Student: The target is the bacterial ribonuclease VapC: MLLDSNVIIYGARPSYDSVRRFIDGQEAMVSAVSRVEVLGYHKLTSQHHRKLEDLFRSLLVLPISDPIIERAIALRQQRRMSLGDALIAATALVHDLKLATANTNDFDWIGGLNVVNPIAR
The starting design is a nanobody: EVQLVESGGGLVQPGGSLTLSCAASGSIFAVDNWAWYRQAPGKKRELVAGITIGGKKAYMDSVKGRFTISRDNAKNSVYLQMNSLRAEDTAVYYCAAVEVTPTSFRDYWGQGTLVTVSS

Computed backbone of the complex, before any changes:
């Protein structure tokens, strides 16, 4: 299961225990892009930064390979999407992983990508 | 410089077992994640298994129950125990390491070790 950046953020928050249990119940993986998106947020407090780093240490971080870059290029040629979303979707496609995201509409148009929302319910 | 060196590949009969090893040499701070990848002829490189610094393991469905990943942090090493090998497990196996320091995020790759499963 590949996690989108928002799922990681929710999984580190105390009010989202169900999201954290979902992450812990999965063989959870993340893109290296998600480290930039999550840990690079300029308004993180030192406490939030530490909690997110600890969560990332429990997740398998996948590098951005050349096949992932090429797939992300192809996705962005098909439809307007952010660089981060394109790289995350490409990572899931290249590794044949399900994608967990709170924003399924951003990804459900992509053929061959299995998308789930761990926050719904 | 950091180098990853795989060992333990070879020829094995179906149903057999192999243990792959990979060690990091050089000036590596600490490995956050280890992973094993494989690439069969004419196929894309695929993730096989990974292990976090805390010891949490992940496996692709094709190897789950047959392969076991482990790490030895004191030796900067990762291992892949491969049991009940099948012809479709034939591939070059690569180890990968992710290093995270306060100032850098780096990934390293080995040169690969060939595993052949042949009846």
């Amino acid at each position: 299961m590949l996690l989108d950046s928002n799922v990681i953020i929710y999984g580190a928050r105390p009010s989202y225990d169900s999201v954290r249990r979902f992450i812990d119940g999965q063989e959870a993986m993340v893109s290296a892009v998600s480290r930039v998106e999550v840990l690079g947020y300029h308004k993180l407090t030192s406490q939030h930064h530490r909690k997110l780093e600890d969560l990332f240490r429990s997740l398998l971080v996948l590098p951005i390979s050349d096949p992932i870059i090429e797939r992300a290029i192809a996705l962005r040629q098909q439809r307007r999407m952010s660089l981060g979303d394109a790289l995350i979707a490409a990572t899931a496609l290249v590794h044949d992983l399900k994608l967990a995201t709170a924003n399924t509409n951003d990804f459900d148009w992509i053929g061959g990508l299995n998308v789930v929302n761990p926050i719904a319910r | 410089e950091v180098q990853l060196v795989e060992s333990g590949g070879g020829l094995v009969q179906p149903g057999g077992s192999l243990t792959l090893s990979c060690a990091a040499s050089g000036s590596i701070f600490a490995v956050d994640n280890w992973a094993w990848y494989r690439q069969a002829p004419g196929k894309k490189r695929e993730l096989v298994a990974g292990i976090t610094i805390g010891g949490k393991k992940a496996y692709m469905d094709s190897v789950k129950g047959r392969f076991t990943i482990s790490r030895d942090n004191a030796k900067n090493s990762v291992y892949l125990q491969m049991n009940s090998l099948r012809a479709e497990d034939t591939a070059v196996y690569y180890c990968a390491a992710v290093e995270v320091t306060p100032t850098s995020f780096r990934d390293y790759w080995g040169q690969g070790t060939l595993v052949t499963v042949s009846s």
How does it sit on the target?

Tutor: All structures and outcomes here are computed predictions, not measurements. Numbering runs sequentially along each chain, without an antibody scheme.

The binder's CDR1 rests Asn33 on target Leu60. CDR2 sets Thr52 against target Leu59, while Ala58 and the backbone of Tyr59 meet target Glu27. CDR3 covers target Ala32, Arg35, Val61 and Pro63. The framework touches target Met29, His95 and Leu97, and its Lys64 forms a salt bridge with Glu27.

Student: Binder Lys56 only grazes target Ile23, Asp24, Gln26 and Ser58. If we make K56T, do we lose affinity?

Tutor: Yes, predicted affinity falls sharply, and no reliable binding position emerges. Threonine probably lacks the reach and charge to engage the oxygens around Asp24.

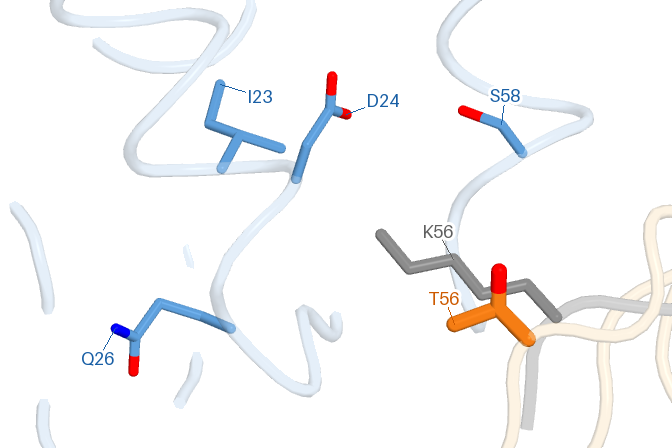
K56T beside target Ile23, Asp24, Gln26 and Ser58, with the old side chain gray, the new one orange and target residues blue. Each close-up shows one of several predicted models, with close polar atoms joined by dashes; the text goes by what most predictions agree on, which may be fewer bonds.

Student: Binder Asp107 lies against target Pro63. Does the D107I variant lose affinity?

Tutor: No, it gains predicted affinity and becomes the best design so far. Ile107 still meets Pro63, whose nonpolar ring likely prefers a hydrocarbon to a carboxylate. Binder Lys44 also gains contact with target Pro67, and binder Lys56 hydrogen-bonds to the target's Asp24 backbone.

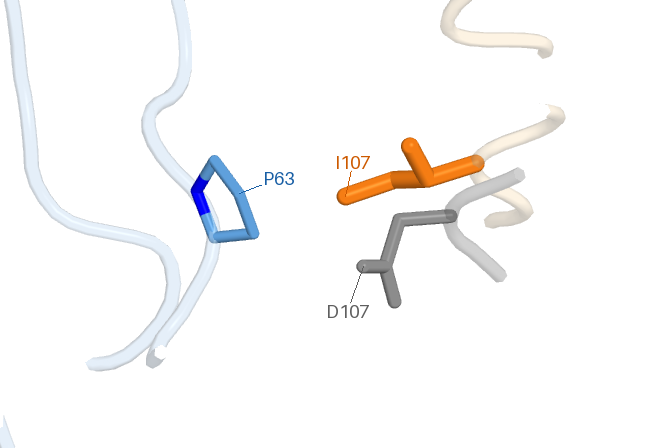
D107I beside target Pro63.

Student: Binder Asn33 touches target Leu60. With Ile107 kept, would N33P hurt the binder's grip?

Tutor: Yes, it is expected to weaken binding greatly, leaving the complex uncertain. Proline may distort the backbone, and it removes asparagine's polar amide.

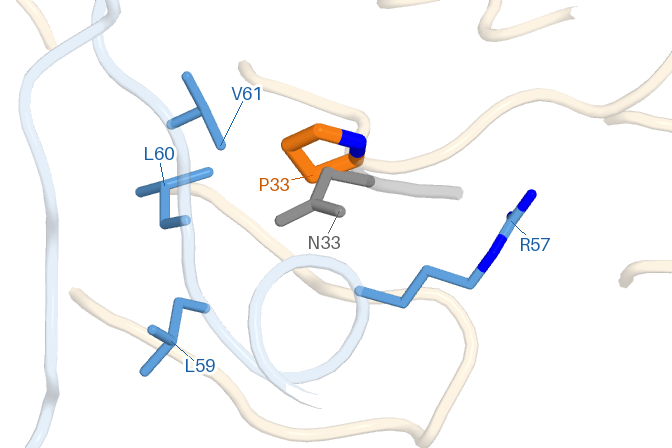
N33P beside target Arg57, Leu59, Leu60 and Val61.

Student: Binder Phe105 rests on target Arg35 and Val61. If we make F105P, do we lose affinity?

Tutor: Yes, computed affinity drops steeply, with no dependable placement. Losing the broad aromatic surface and constraining CDR3 could both contribute.

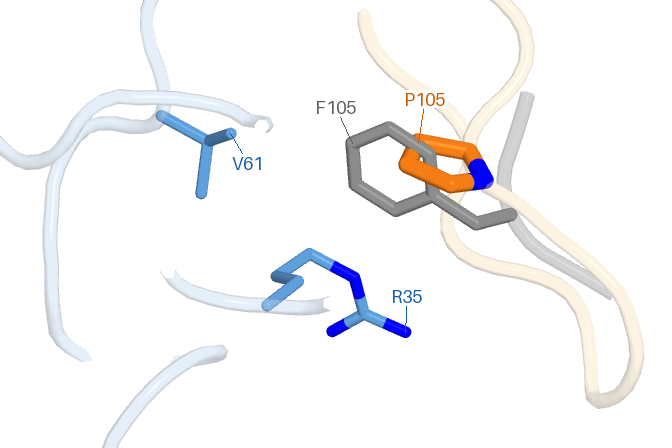
F105P beside target Arg35 and Val61.

Student: Binder Gly54 has no consistent contact with the target. Does G54K lose affinity?

Tutor: No, it gains modelled affinity and is carried forward. The lysine forms a salt bridge with the target's Asp54, hydrogen-bonds to that residue's backbone, and lies along target Arg57 and Ser58. These additions apparently outweigh the hydrogen bonds that binder Lys56 loses to the target backbone at Ile23 and Gln26.

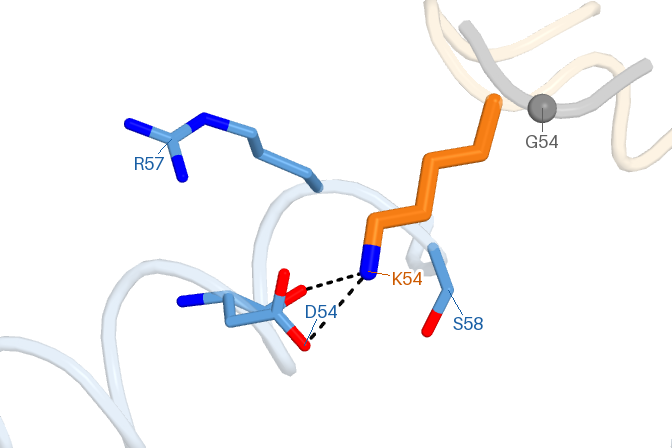
G54K beside target Asp54, Arg57 and Ser58.

Student: Back at binder Asn33, against target Leu60, would N33F hurt the grip?

Tutor: Yes, predicted binding is far weaker than for the best design so far, and the binder finds no convincing position. The ring may be too bulky, or the amide may be needed.

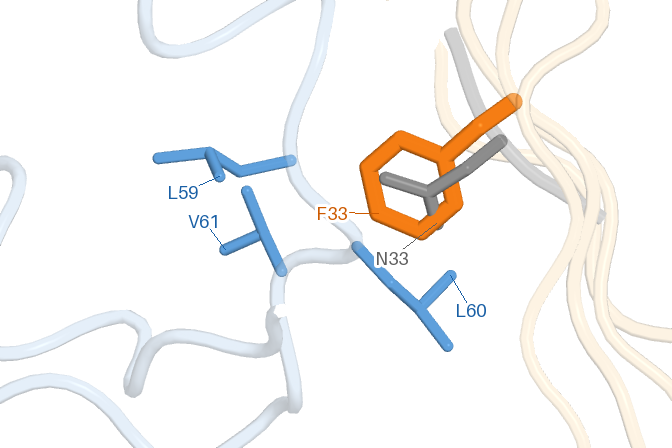
N33F beside target Leu59, Leu60 and Val61.

Student: Binder Lys56 now bonds to the target's Asp24 backbone and touches its Ser58. If we make K56R, do we lose affinity?

Tutor: No, predicted affinity is about the same, so lysine stays. Arginine keeps those contacts, leans on Asp24 and bonds to the target's Gln26 backbone, while binder Thr52 loses contact with target Leu60. Either long, positive side chain seems to serve.

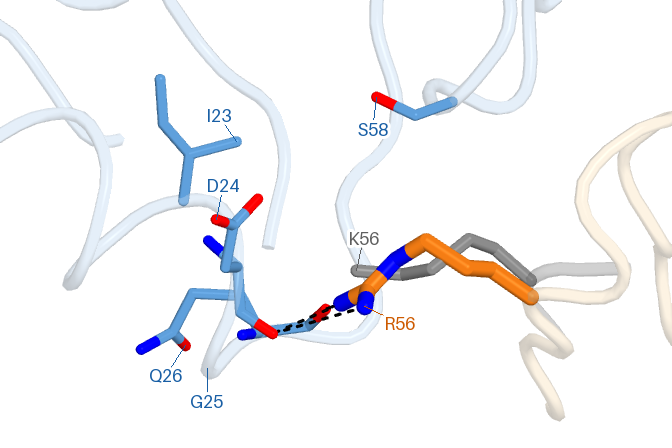
K56R beside target Ile23, Asp24, Gly25, Gln26 and Ser58.

Student: Does N33M, replacing the binder asparagine next to target Leu60, lose affinity?

Tutor: Yes, much of the computed affinity is lost. Methionine touches both Leu60 and Val61 on the target, while binder Thr52 parts from Leu60. Those contacts don't explain so large a drop.

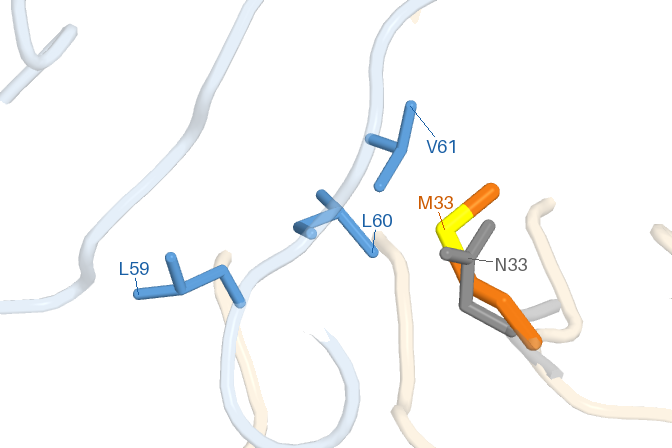
N33M beside target Leu59, Leu60 and Val61.

Student: Binder Ala58 sits against target Glu27. Would A58K hurt the grip?

Tutor: Yes, modelled binding weakens severely, with no trustworthy arrangement. Despite the nearby negative charge, lysine may be too long and polar for a spot bordered by target Met29 and Leu60.

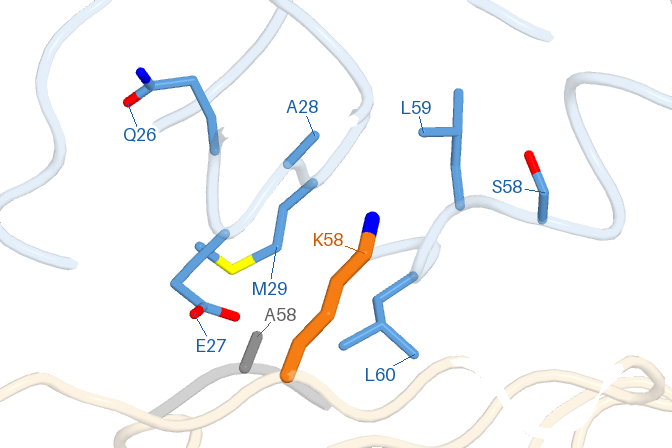
A58K beside target Gln26, Glu27, Ala28, Met29, Ser58, Leu59 and Leu60.

Student: Binder Asn33 still rests on target Leu60. If we make N33L, do we lose affinity?

Tutor: Yes, predicted affinity falls a long way, and the binding mode is unresolved. Leucine is close to asparagine in size, so bulk alone is an unlikely explanation. Proline, phenylalanine, methionine and leucine all lack the amide, which may help shape the binder's loops.

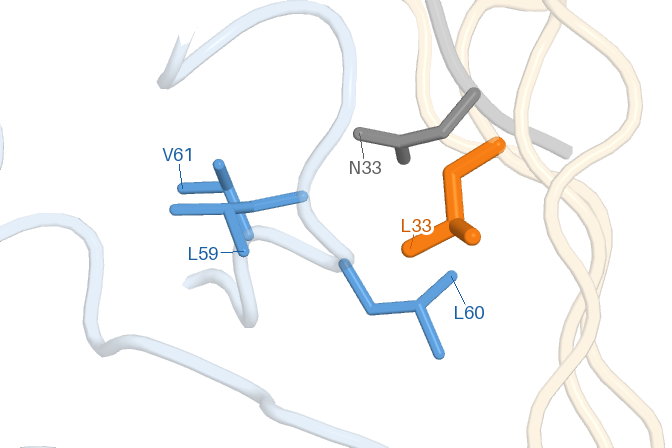
N33L beside target Leu59, Leu60 and Val61.

Student: Binder Gly50 just brushes target Leu60. Does the G50Y variant lose affinity?

Tutor: Yes, the predicted loss is large, and no clear complex emerges. There may be no room for a ring between the binder's backbone and Leu60.

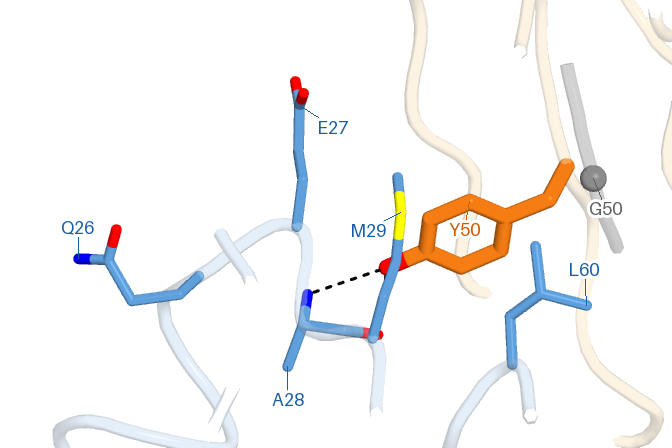
G50Y beside target Gln26, Glu27, Ala28, Met29 and Leu60.

Student: At that same glycine skimming target Leu60, would G50V hurt the grip?

Tutor: Yes, binding is expected to be far weaker, again without a reliable fit. Since the much smaller valine also fares badly, the site probably needs glycine's tiny size or backbone freedom.

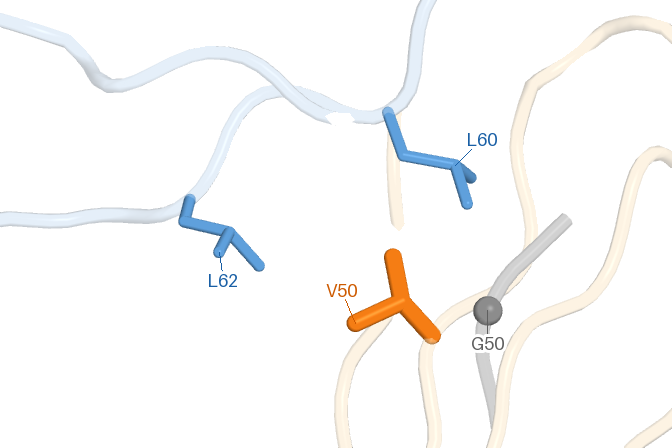
G50V beside target Leu60 and Leu62.

Student: Binder Lys54 pairs with target Asp54 and lies along Arg57 and Ser58. If we make K54E, do we lose affinity?

Tutor: Yes, computed affinity falls. Glutamate retains only the Ser58 contact, although binder Lys56 regains its bonds to the target backbone at Ile23 and Gln26. This supports the idea that lysine helps through charge pairing with Asp54.

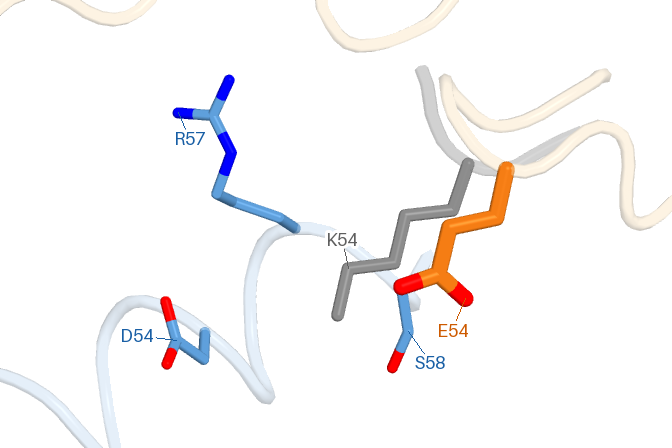
K54E beside target Asp54, Arg57 and Ser58.

Student: Binder Thr52 hydrogen-bonds to the target's Arg57 backbone and touches its Ser58, Leu59 and Leu60. Does T52D lose affinity?

Tutor: Yes, it loses a great deal of predicted affinity, and its placement becomes doubtful. Aspartate cannot donate a hydrogen bond as threonine's hydroxyl can, and burying its charge is probably costly.

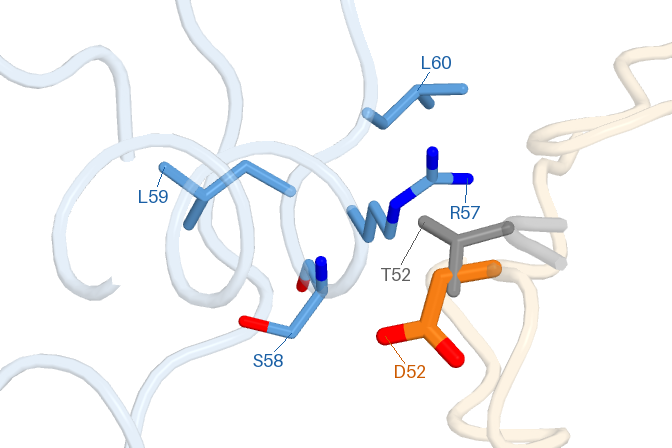
T52D beside target Arg57, Ser58, Leu59 and Leu60.

Student: Binder Lys56 holds the target's Asp24 backbone and meets its Ser58. Would K56E hurt the grip?

Tutor: Yes, modelled binding is much weaker, with no settled arrangement. Asp24 and nearby backbone oxygens likely repel glutamate. Together with the threonine and arginine variants, this suggests a need for a long, positive hydrogen-bond donor.

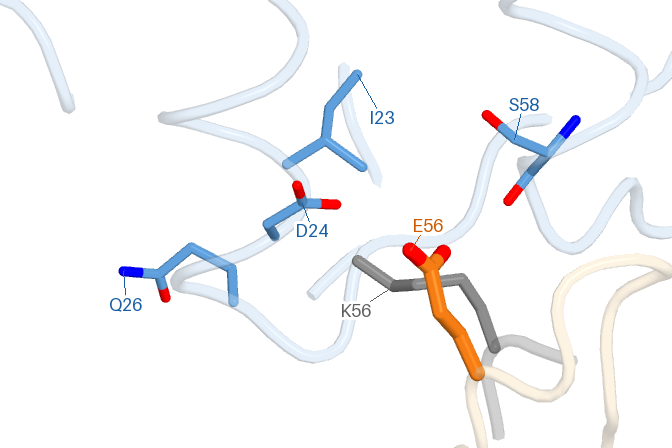
K56E beside target Ile23, Asp24, Gln26 and Ser58.

Student: Binder Ile53 leans on target Arg57. If we make I53L, do we lose affinity?

Tutor: Yes, predicted affinity declines. Leucine hardly reaches Arg57, binder Lys54 loses its salt bridge and hydrogen bond to target Asp54, and binder Thr52 leaves target Leu60. Binder Lys56 recovers bonds to the target's Ile23 and Gln26 backbone, so the altered branching may shift the whole loop.

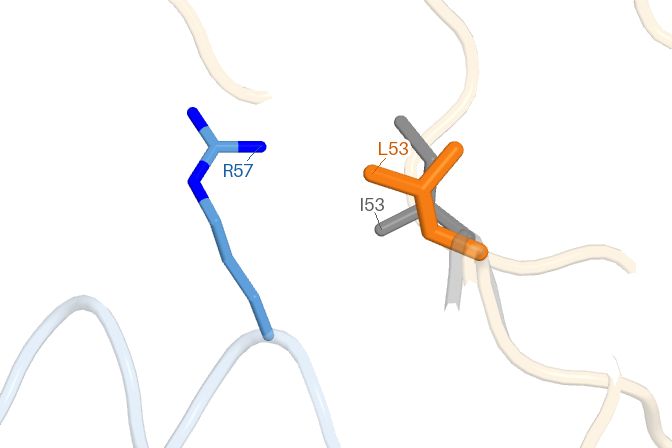
I53L beside target Arg57.

Student: Binder Ala58 still contacts target Glu27. Does the A58V variant lose affinity?

Tutor: No, it gains predicted affinity, and the replacement is kept. Valine touches target Glu27, Met29 and Leu60. Binder Leu47 also reaches Leu60, while Thr52 loses that contact. A compact nonpolar side chain seems to fill space that alanine leaves open and lysine suits poorly.

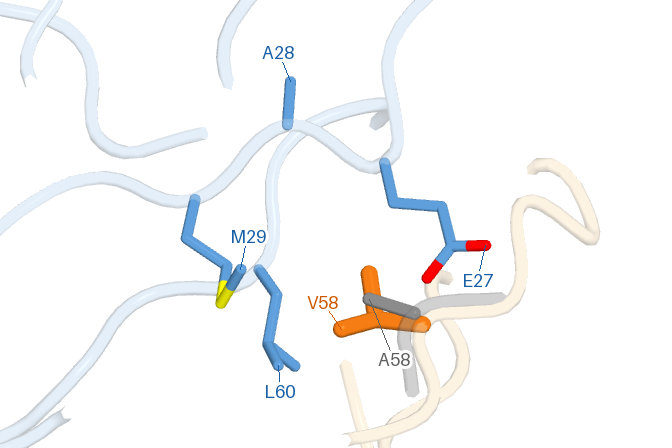
A58V beside target Glu27, Ala28, Met29 and Leu60.

Student: Which design is best overall?

Tutor: D107I+G54K+A58V, which is predicted to bind far better than the start and has a confidently modelled interface. Its sequence is: EVQLVESGGGLVQPGGSLTLSCAASGSIFAVDNWAWYRQAPGKKRELVAGITIKGKKVYMDSVKGRFTISRDNAKNSVYLQMNSLRAEDTAVYYCAAVEVTPTSFRIYWGQGTLVTVSS

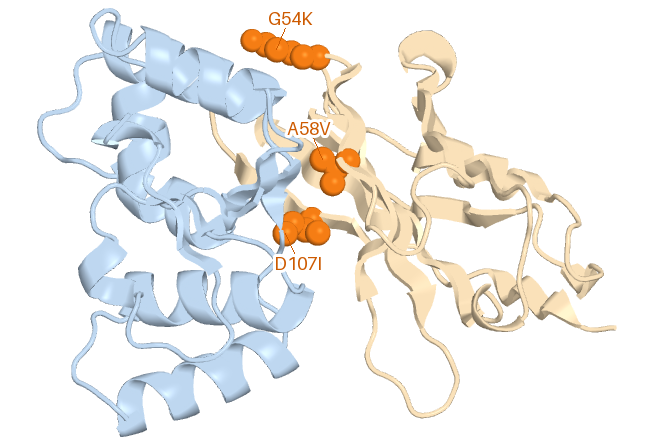
The final complex, with the target pale blue, the binder pale orange and the side chains of D107I+G54K+A58V as orange spheres.

Student: What does this target want from a binder?

Tutor: The predictions favor an interface centered on CDR2, with long, positive side chains at two binder positions: lysine at 54 for target Asp54, even with target Arg20 nearby, and lysine or arginine at 56 for the target's Asp24 backbone. Binder Thr52 supplies a hydrogen bond to the backbone of target Arg57, and Ile53 rests against that same residue.

They also favor nonpolar contacts: binder Val58 against target Met29 and Leu60, Ile107 on target Pro63, and the aromatic Phe105 on target Arg35 and Val61. Near target Leu60, they favor keeping binder Asn33 and Gly50. Binder Tyr59 and Lys64 hold target Glu27, though no variant tests their importance.

The predictions argue against negative charge at binder positions 52, 54 and 56, threonine at 56, lysine at 58, leucine at 53, added bulk at 50, nonpolar replacements at 33 and proline at 105.